The target is the RWD domain-containing protein from Spodoptera, shown here as a sequence that may be one domain of it. The binder is a nanobody, and both chains are numbered sequentially from the first residue shown.

Target: METDNLTKQDEEIEALSAIYGDDWAMESDKTRSYSIKILEKEYEVVLYVTMPEDYPSQSPPSYEFSAPWMDRKDKSELHQALDEIYLENIGECVVFQWVEKIREVLQTIKPKKRREVNERTKSKSPPTVSSDTSLKCSY
Starting nanobody: QVQLVESGGGLVQPGRSLRLSCAASGYDFSSRLVAWYRQAPGKQRELVASILSGGLTYYADSVKGRFTISRDNGKNTVYLQMNSLKPEDTAVYYCNVPSSEYWGQGTQVTVSS

A model of the two together, with the target as the first chain:
Amino acid sequence: METDNLTKQDEEIEALSAIYGDDWAMESDKTRSYSIKILEKEYEVVLYVTMPEDYPSQSPPSYEFSAPWMDRKDKSELHQALDEIYLENIGECVVFQWVEKIREVLQTIKPKKRREVNERTKSKSPPTVSSDTSLKCSY
Amino acid sequence: QVQLVESGGGLVQPGRSLRLSCAASGYDFSSRLVAWYRQAPGKQRELVASILSGGLTYYADSVKGRFTISRDNGKNTVYLQMNSLKPEDTAVYYCNVPSSEYWGQGTQVTVSS
């Protein structure tokens, strides 16, 4: 059972690289750390993940996100949303669902607090009209 | 500095109860998932229970119905109530914020007659 973790991680990494293209980057092969740039409208979040040896069987990836324009309440709500996705999917790969949740949140953020977001940092991300696509580790 | 401190472990007879606590300092648990893990000698660490900030919980099959995880965000503390303890529950118990990789130092629980 636990010998499947690395295989599931490699399959997820391959899928994420194919789906997100230039927005996906390997930060460290040794620590299995990656980043995903998520741009919707004028808002950008960079999600950083590190895949521990017991992911997905016993733990989620560790993560941080960079969104200096985002206020504390919105950051707290995003943490709660990502953690809820993990809890609902114990034993499964979750990074795709996390990225799509962040994209969804960015589409709904009220612009009043984010008027100063820098539009010069555009990245080429395919817009998603429907976000029903999900990737799950198959055993 | 983030510090997680487990307490409440001890030596108890089978069928008895213990309550573990995990208190955080330097870090606010209130918005984060917190988990209890356990590790017996010579075995891999296993997930025991998890709790979201909003109270939704997960339990490993081996402890369902016997263990209850709870939180008190006002005290920045998470608890594990362990009832009907069995010798198989003997382990060092750790609390952890899985997505942030913060770990406590662990508390020993020994269930023996």

Every structure and every binding outcome below is computed, and nothing has been measured.

The first mutant carries L33V, made in the starting nanobody, which serves as the parent. Leu33 sits in CDR1. Its backbone hydrogen-bonds to the target's Asp83, and its side chain rests against Asp83 and Tyr86. The calculation strongly disfavors the mutation: predicted binding is far weaker, and the parent is kept. The model does not settle on a reliable placement for this mutant, so there are no new contacts to read. Valine is nonpolar like leucine and only a little smaller, so the size of the drop remains unexplained.

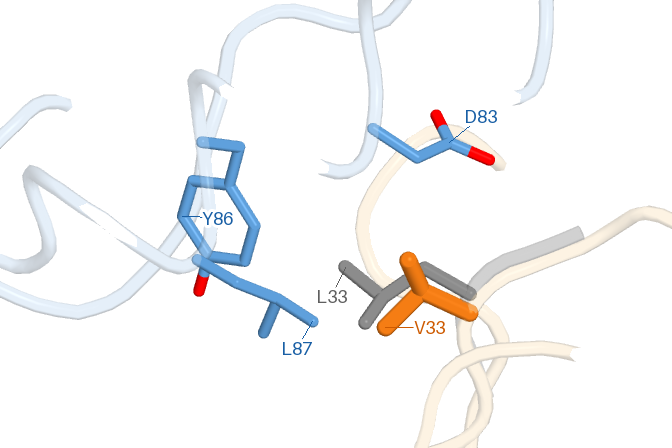
Close-up of L33V with the target's Asp83, Tyr86 and Leu87; the old side chain is gray, the new one orange and the target's residues blue. The close-ups each come from a single predicted structure, whose polar contacts are dashed; only those that persist from model to model count as bonds in the text.

Next comes L56F, in CDR2. In the parent, Leu56 lies against the target's Leu87, a contact between two nonpolar side chains. Predicted binding is weaker with phenylalanine, and the parent stays. Again the model gives no dependable pose. Phenylalanine is also nonpolar, so greasiness alone does not seem to be enough here; its bulky, rigid ring may suit the spot less well.

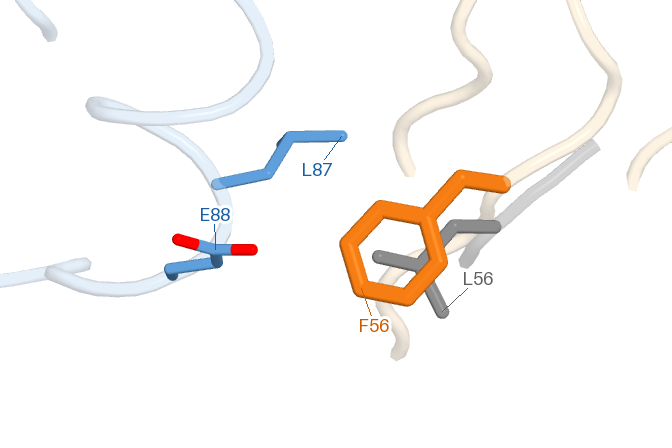
Close-up of L56F with the target's Leu87 and Glu88.

The mutation S99T is in CDR3. Ser99 touches the target's Tyr63 and shares a backbone-to-backbone hydrogen bond with it. The predicted effect is positive, and the S99T mutant becomes the parent. Thr99 keeps the backbone bond, adds a hydrogen bond to Asp83, and now reaches Pro60 and Trp98 as well as Tyr63. Threonine keeps serine's hydroxyl and adds a methyl group, which probably helps it against these largely nonpolar neighbors. Elsewhere, the binder's Arg32 gains a hydrogen bond to His79, Tyr37 gains one to Ser59, and Gln44 comes to rest on Glu2.

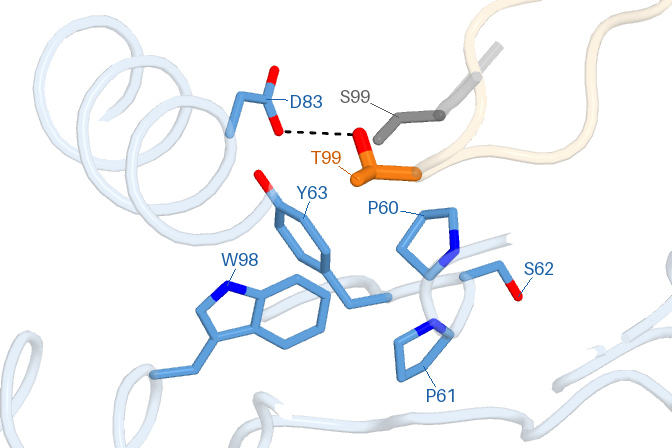
Close-up of S99T with the target's Pro60, Pro61, Ser62, Tyr63, Asp83 and Trp98.

R32Q + T57L changes one residue in CDR1 and one in CDR2. Arg32 forms a salt bridge with the target's Asp83, and it both hydrogen-bonds to His79 and lies against it. Thr57 only grazes Leu87. Predicted binding is weaker for the pair, and the parent is retained. The nanobody sits differently on the target: Gln32 has no lasting contact, while Leu57 still only grazes Leu87. Glutamine carries no charge and cannot replace the salt bridge, which is a likely part of the loss, though this mutant does not separate the two mutations.

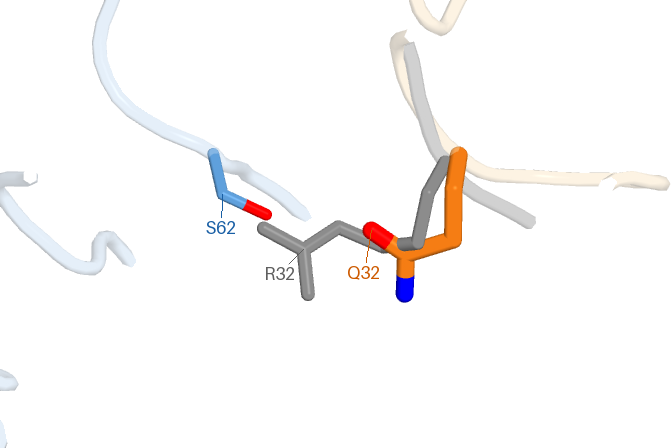
Close-up of R32Q with the target's Ser62, the old binder laid onto the new pose.

S31D is a mutation in CDR1, next to Arg32. Ser31 rests on the target's Gln80 and makes no hydrogen bond there. The mutation is predicted to be strongly beneficial, and this mutant is the new parent, carrying S31D on top of S99T. Asp31 hydrogen-bonds to Ser76 and touches both Ser76 and Gln80. Ser53 of the binder also picks up a hydrogen bond to Gln80, whereas Arg32 gives up its hydrogen bond to His79 but keeps its salt bridge. A plausible reason is that the longer, charged side chain finds a polar partner that serine did not reach.

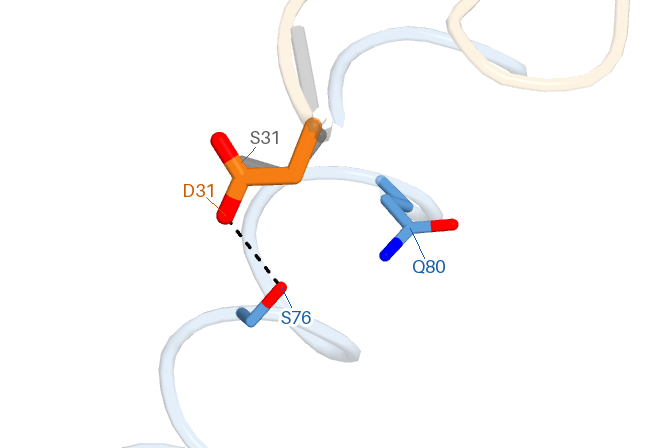
Close-up of S31D with the target's Ser76 and Gln80.

D31E + Y58R pairs a CDR1 mutation with one in CDR2. Asp31 has the Ser76 and Gln80 contacts just described; Tyr58 lies across the target's Leu87 and Ile90. The calculation disfavors the pair by a wide margin, so the parent does not change. Glu31 touches Ser76 but loses the hydrogen bond. Arg58 hydrogen-bonds to the backbone of Leu87 and still covers that residue, but leaves Ile90. The framework contacts loosen too: Tyr37 and Leu47 lose their hydrogen bonds to Gln58, and Leu47 leaves Ile90. Arginine is a poor match for nonpolar Ile90, which may contribute, but the two mutations cannot be told apart here.

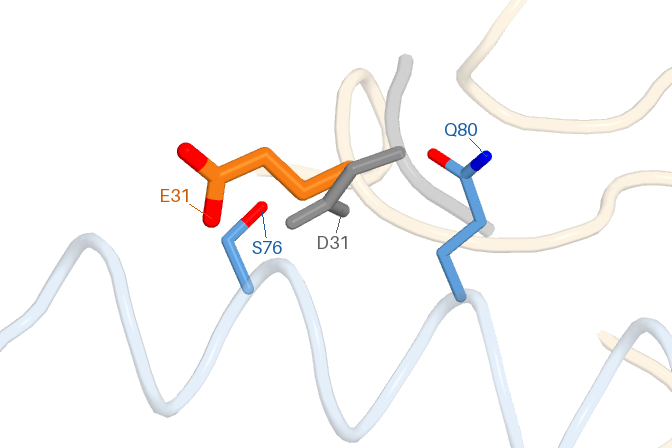
Close-up of D31E with the target's Ser76 and Gln80.

S30G also falls in CDR1, at a residue with no lasting contact with the target. Predicted binding is weaker, and the parent holds. Gly30 makes no lasting contact either, so the interface does not explain the result. Glycine makes a backbone more flexible, and a looser CDR1 is one possible cause, but that is a guess.

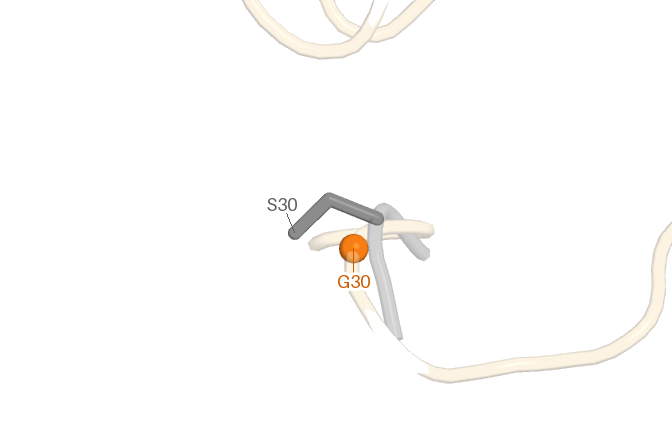
Close-up of S30G, with no target residue near enough to be drawn.

L52M + L56F alters two CDR2 leucines. Leu52 nestles among the target's Asp83, Glu84 and Leu87, and Leu56 covers Leu87. The predicted effect is strongly negative, and the parent remains. The model offers no trustworthy pose, so neither new side chain can be placed. Phe56 was also disfavored on its own in the starting nanobody, so it may well contribute; what Met52 does cannot be judged from this pair.

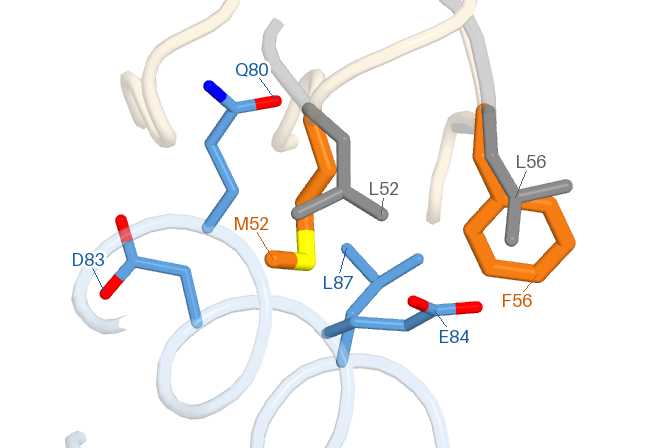
Close-up of L52M + L56F with the target's Gln80, Asp83, Glu84 and Leu87, the mutant laid onto the parent's pose.

R32S + S50Y again joins CDR1 and CDR2. Arg32 holds its salt bridge with Asp83 and lies on His79, while Ser50 is only marginally close to Leu87. The pair is predicted to be highly deleterious, and the parent is unchanged. No pose is reliable enough to show what Ser32 or Tyr50 touches. Serine is short and uncharged, so the salt bridge cannot survive, and tyrosine brings much more bulk to position 50. Either could matter, and the mutant does not say which.

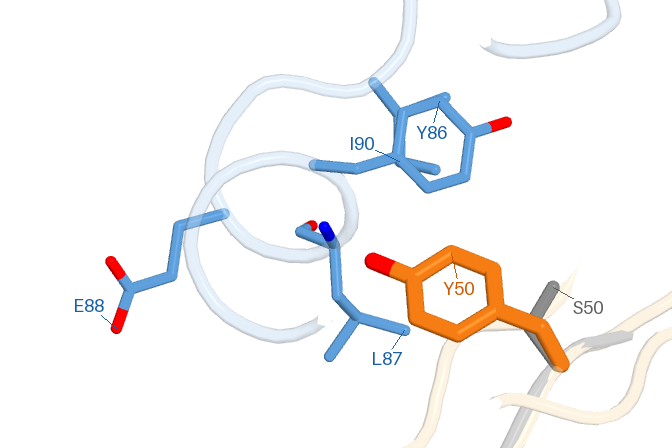
Close-up of S50Y with the target's Tyr86, Leu87, Glu88 and Ile90, the mutant laid onto the parent's pose.

L33V returns, now in a parent that carries S31D and S99T. Leu33 still gives its backbone hydrogen bond to Asp83, and its side chain meets Asp83, Tyr86 and Leu87. This time the mutation is predicted to be neutral, and the parent is kept. Val33 preserves all of those contacts. Nearby, Thr99 comes to touch Asp83, and Leu52 moves off Leu87. Valine is still nonpolar, which probably lets it fill much the same role. The effect of this mutation evidently depends on the rest of the binder, since the same change was strongly disfavored in the starting nanobody.

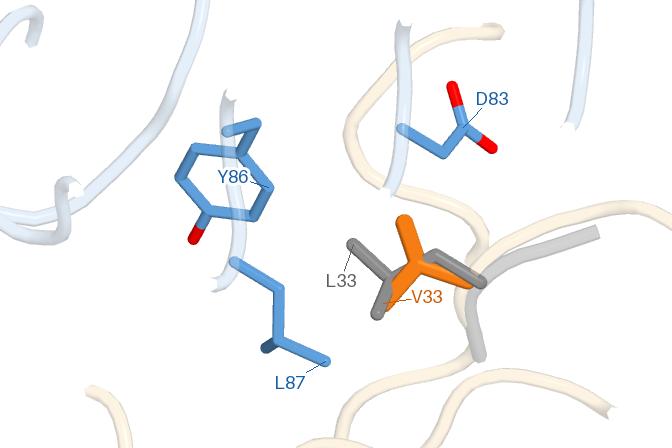
Close-up of L33V with the target's Asp83, Tyr86 and Leu87.

R32Q is now tried alone. Arg32 has its salt bridge with Asp83 and its contact with His79. Predicted binding is far weaker, and the parent stays in place. The model finds no dependable pose. With no second mutation to share the blame, the likely reason is the missing positive charge: glutamine is polar, but it cannot pair with Asp83 as arginine does.

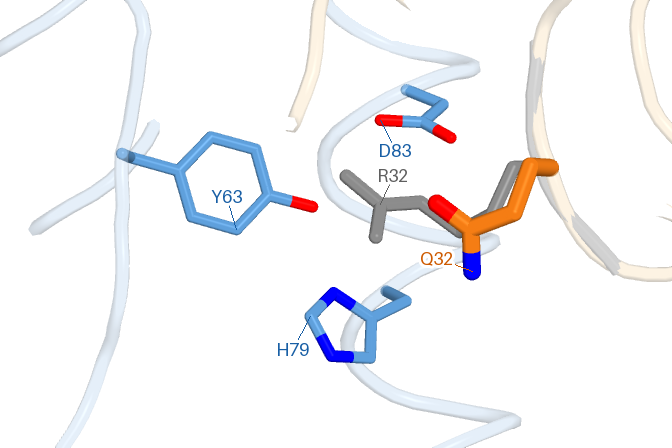
Close-up of R32Q with the target's Tyr63, His79 and Asp83, the mutant laid onto the parent's pose.

L52D + Y58W follows, both in CDR2. Leu52 touches Asp83, Glu84 and Leu87; Tyr58 touches Leu87 and Ile90. The calculation disfavors the pair, and the parent carries on. Asp52 still reaches Leu87 but puts its negative charge close to that of Glu84. Trp58 keeps Ile90 and loses Leu87, and Ser53 loses its hydrogen bond to Gln80. Repulsion between like charges is a reasonable suspect, though the tryptophan may share in the result.

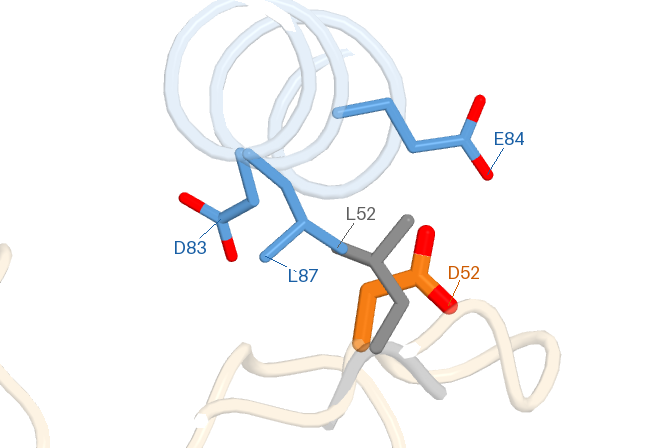
Close-up of L52D with the target's Asp83, Glu84 and Leu87.

D31E is also tested by itself. Asp31 hydrogen-bonds to Ser76 and touches Ser76 and Gln80. Predicted binding is weaker, so the parent does not move. Glu31 keeps the hydrogen bond but no longer rests on either residue, and Ser53 again loses its bond to Gln80. The charge is the same in both side chains, so the extra length of glutamate is the probable difference.

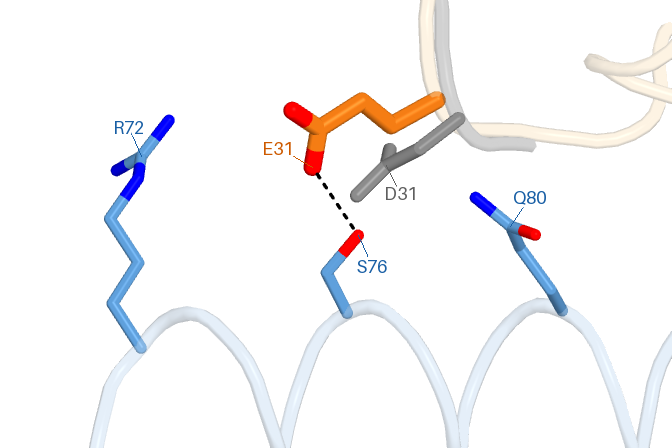
Close-up of D31E with the target's Arg72, Ser76 and Gln80.

Y58V takes the aromatic ring out of CDR2 at the residue that covers Leu87 and Ile90. The mutation is predicted to be strongly deleterious, and the parent stands. Val58 still touches both residues, and the binder's Arg45 even gains a salt bridge with the target's Asp54, while Ser53 loses its hydrogen bond to Gln80. Valine is much smaller than tyrosine, so it probably covers the two nonpolar residues less fully.

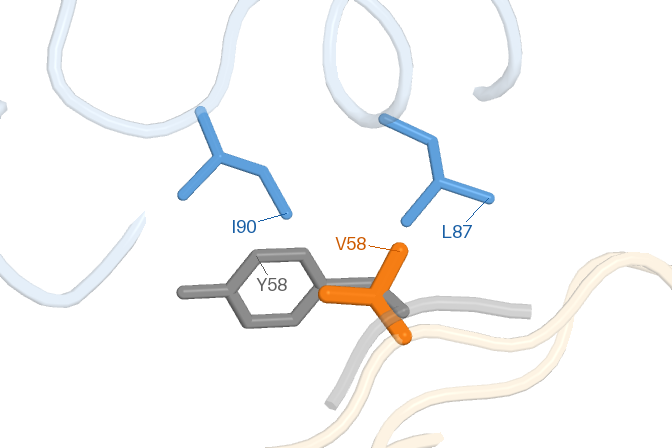
Close-up of Y58V with the target's Leu87 and Ile90.

L33R places a long, charged side chain where Leu33 meets Asp83, Tyr86 and Leu87. Predicted binding is far weaker, and the parent is retained. The model does not commit to a pose. Arginine could in principle attract Asp83, but its size and charge probably suit the space beside Tyr86 and Leu87 badly.

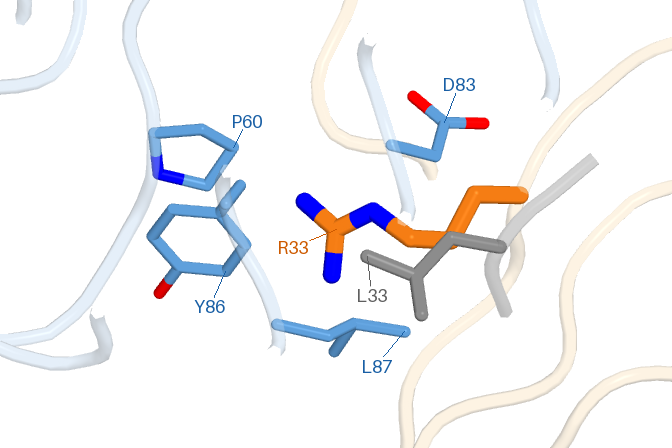
Close-up of L33R with the target's Pro60, Asp83, Tyr86 and Leu87.

E101H moves to the end of CDR3. Glu101 hydrogen-bonds to the target's Ser62 and rests against it. The predicted effect is neutral, and the parent is kept. His101 comes only marginally close to Ser62 and has no hydrogen bond to it. Since that contact can fade at no predicted cost, it seems to contribute little.

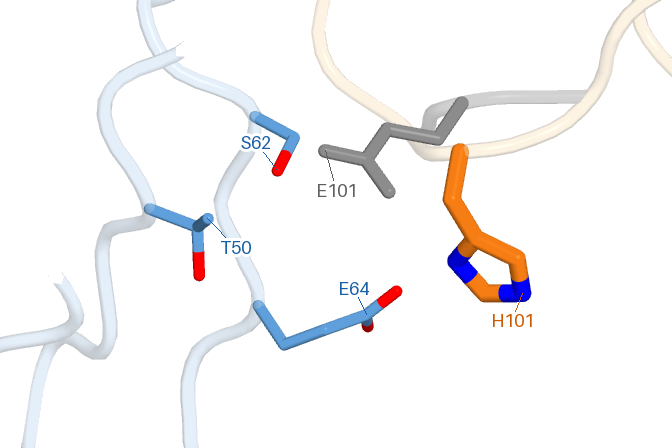
Close-up of E101H with the target's Thr50, Ser62 and Glu64.

R32T + L56Q combines another replacement of the CDR1 arginine with a polar residue in CDR2. Arg32 has its salt bridge with Asp83 and its contact with His79; Leu56 covers Leu87. The calculation strongly disfavors the pair, and the parent remains. Thr32 only skims Asp83, while Gln56 still lies on Leu87. Ser53 loses its hydrogen bond to Gln80, and Thr99 loses both its hydrogen bond to Asp83 and its contact with Trp98. Losing the arginine's charge is a likely contributor, in keeping with R32Q alone, but the share due to Gln56 is unknown.

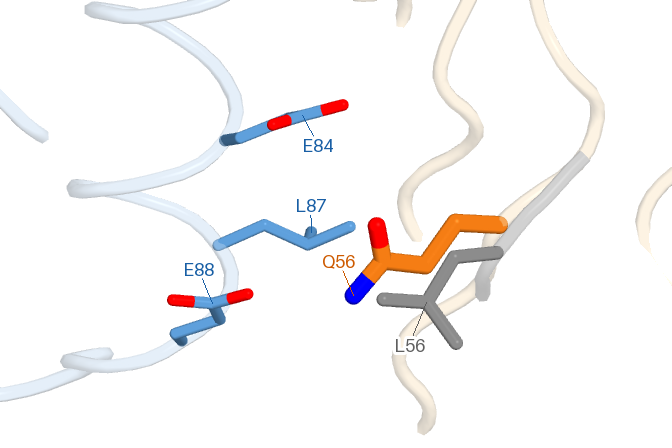
Close-up of L56Q with the target's Glu84, Leu87 and Glu88.

L33V + L56K brings valine back to CDR1 together with a lysine in CDR2. Leu33 has its backbone bond to Asp83 and its contacts with Asp83, Tyr86 and Leu87; Leu56 covers Leu87. Predicted binding is stronger, and this mutant becomes the parent. Val33 keeps the backbone bond and still meets Asp83 and Tyr86, though not Leu87. Lys56 lies along Leu87 and forms a salt bridge with Glu88. Arg32 regains its hydrogen bond to His79, Ser50 gains one to Tyr86, and Pro98 now touches Tyr86. Valine alone was neutral in the previous parent, so the new charge pair is a plausible source of the gain, but L56K has not been tested by itself.

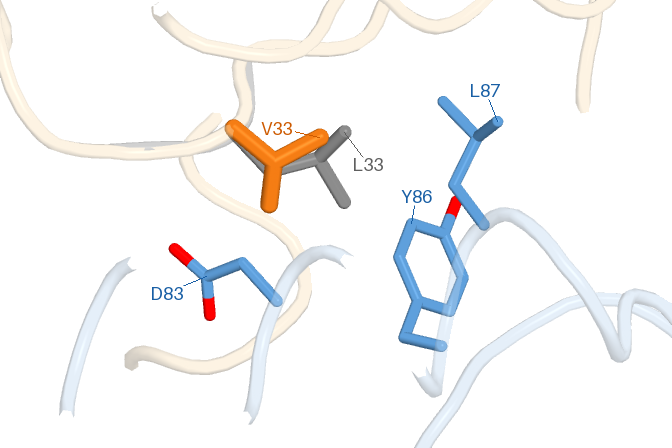
Close-up of L33V with the target's Asp83, Tyr86 and Leu87.

This last parent is the best design overall. It differs from the starting nanobody by S31D + L33V + L56K + S99T, and its predicted binding is far stronger than the start's.

Final nanobody: QVQLVESGGGLVQPGRSLRLSCAASGYDFSDRVVAWYRQAPGKQRELVASILSGGKTYYADSVKGRFTISRDNGKNTVYLQMNSLKPEDTAVYYCNVPTSEYWGQGTQVTVSS

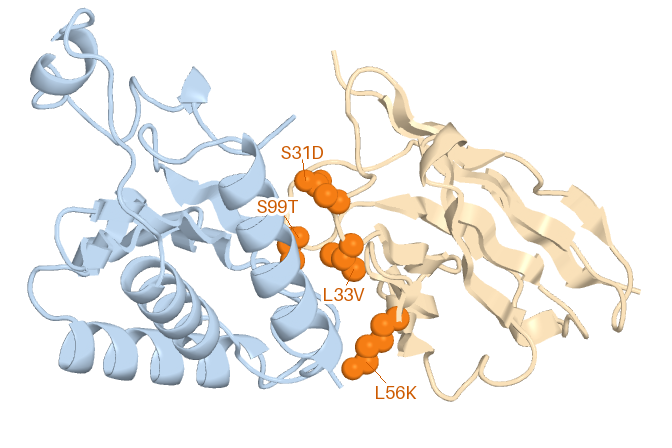
The whole final complex, with the target in pale blue, the binder in pale orange and the side chains that differ from the start as orange spheres.

Taken together, the predictions favor a binder that matches charges at the edges of this site and covers its nonpolar patches. Position 32 needs a positive charge facing Asp83: glutamine alone costs a great deal, and serine and threonine fare badly in pairs. Position 31 favors a short acid that reaches Ser76 and Gln80, with aspartate ahead of both serine and the longer glutamate. Position 33 wants a nonpolar side chain; leucine and valine are interchangeable in one parent but not in the starting nanobody, and arginine is strongly disfavored.

In CDR2, position 58 favors tyrosine over Leu87 and Ile90. Valine is too little, and arginine and tryptophan appear only in disfavored pairs. Leucine at 52 suits its place beside Leu87, and an acid there risks repulsion from Glu84, though this position was only ever changed alongside another. At 56, the calculation favors a side chain that can lie on Leu87 and also offer a positive charge to Glu88; lysine does both, with the caution that it arrived together with Val33. Phenylalanine is best avoided there.

In CDR3, threonine at 99 is favored over serine, close to Pro60, Tyr63, Asp83 and Trp98. Position 101 looks more tolerant and leaves room for change. Position 30 is a reminder that a residue without target contacts can still matter to the prediction, so serine is the safer choice there.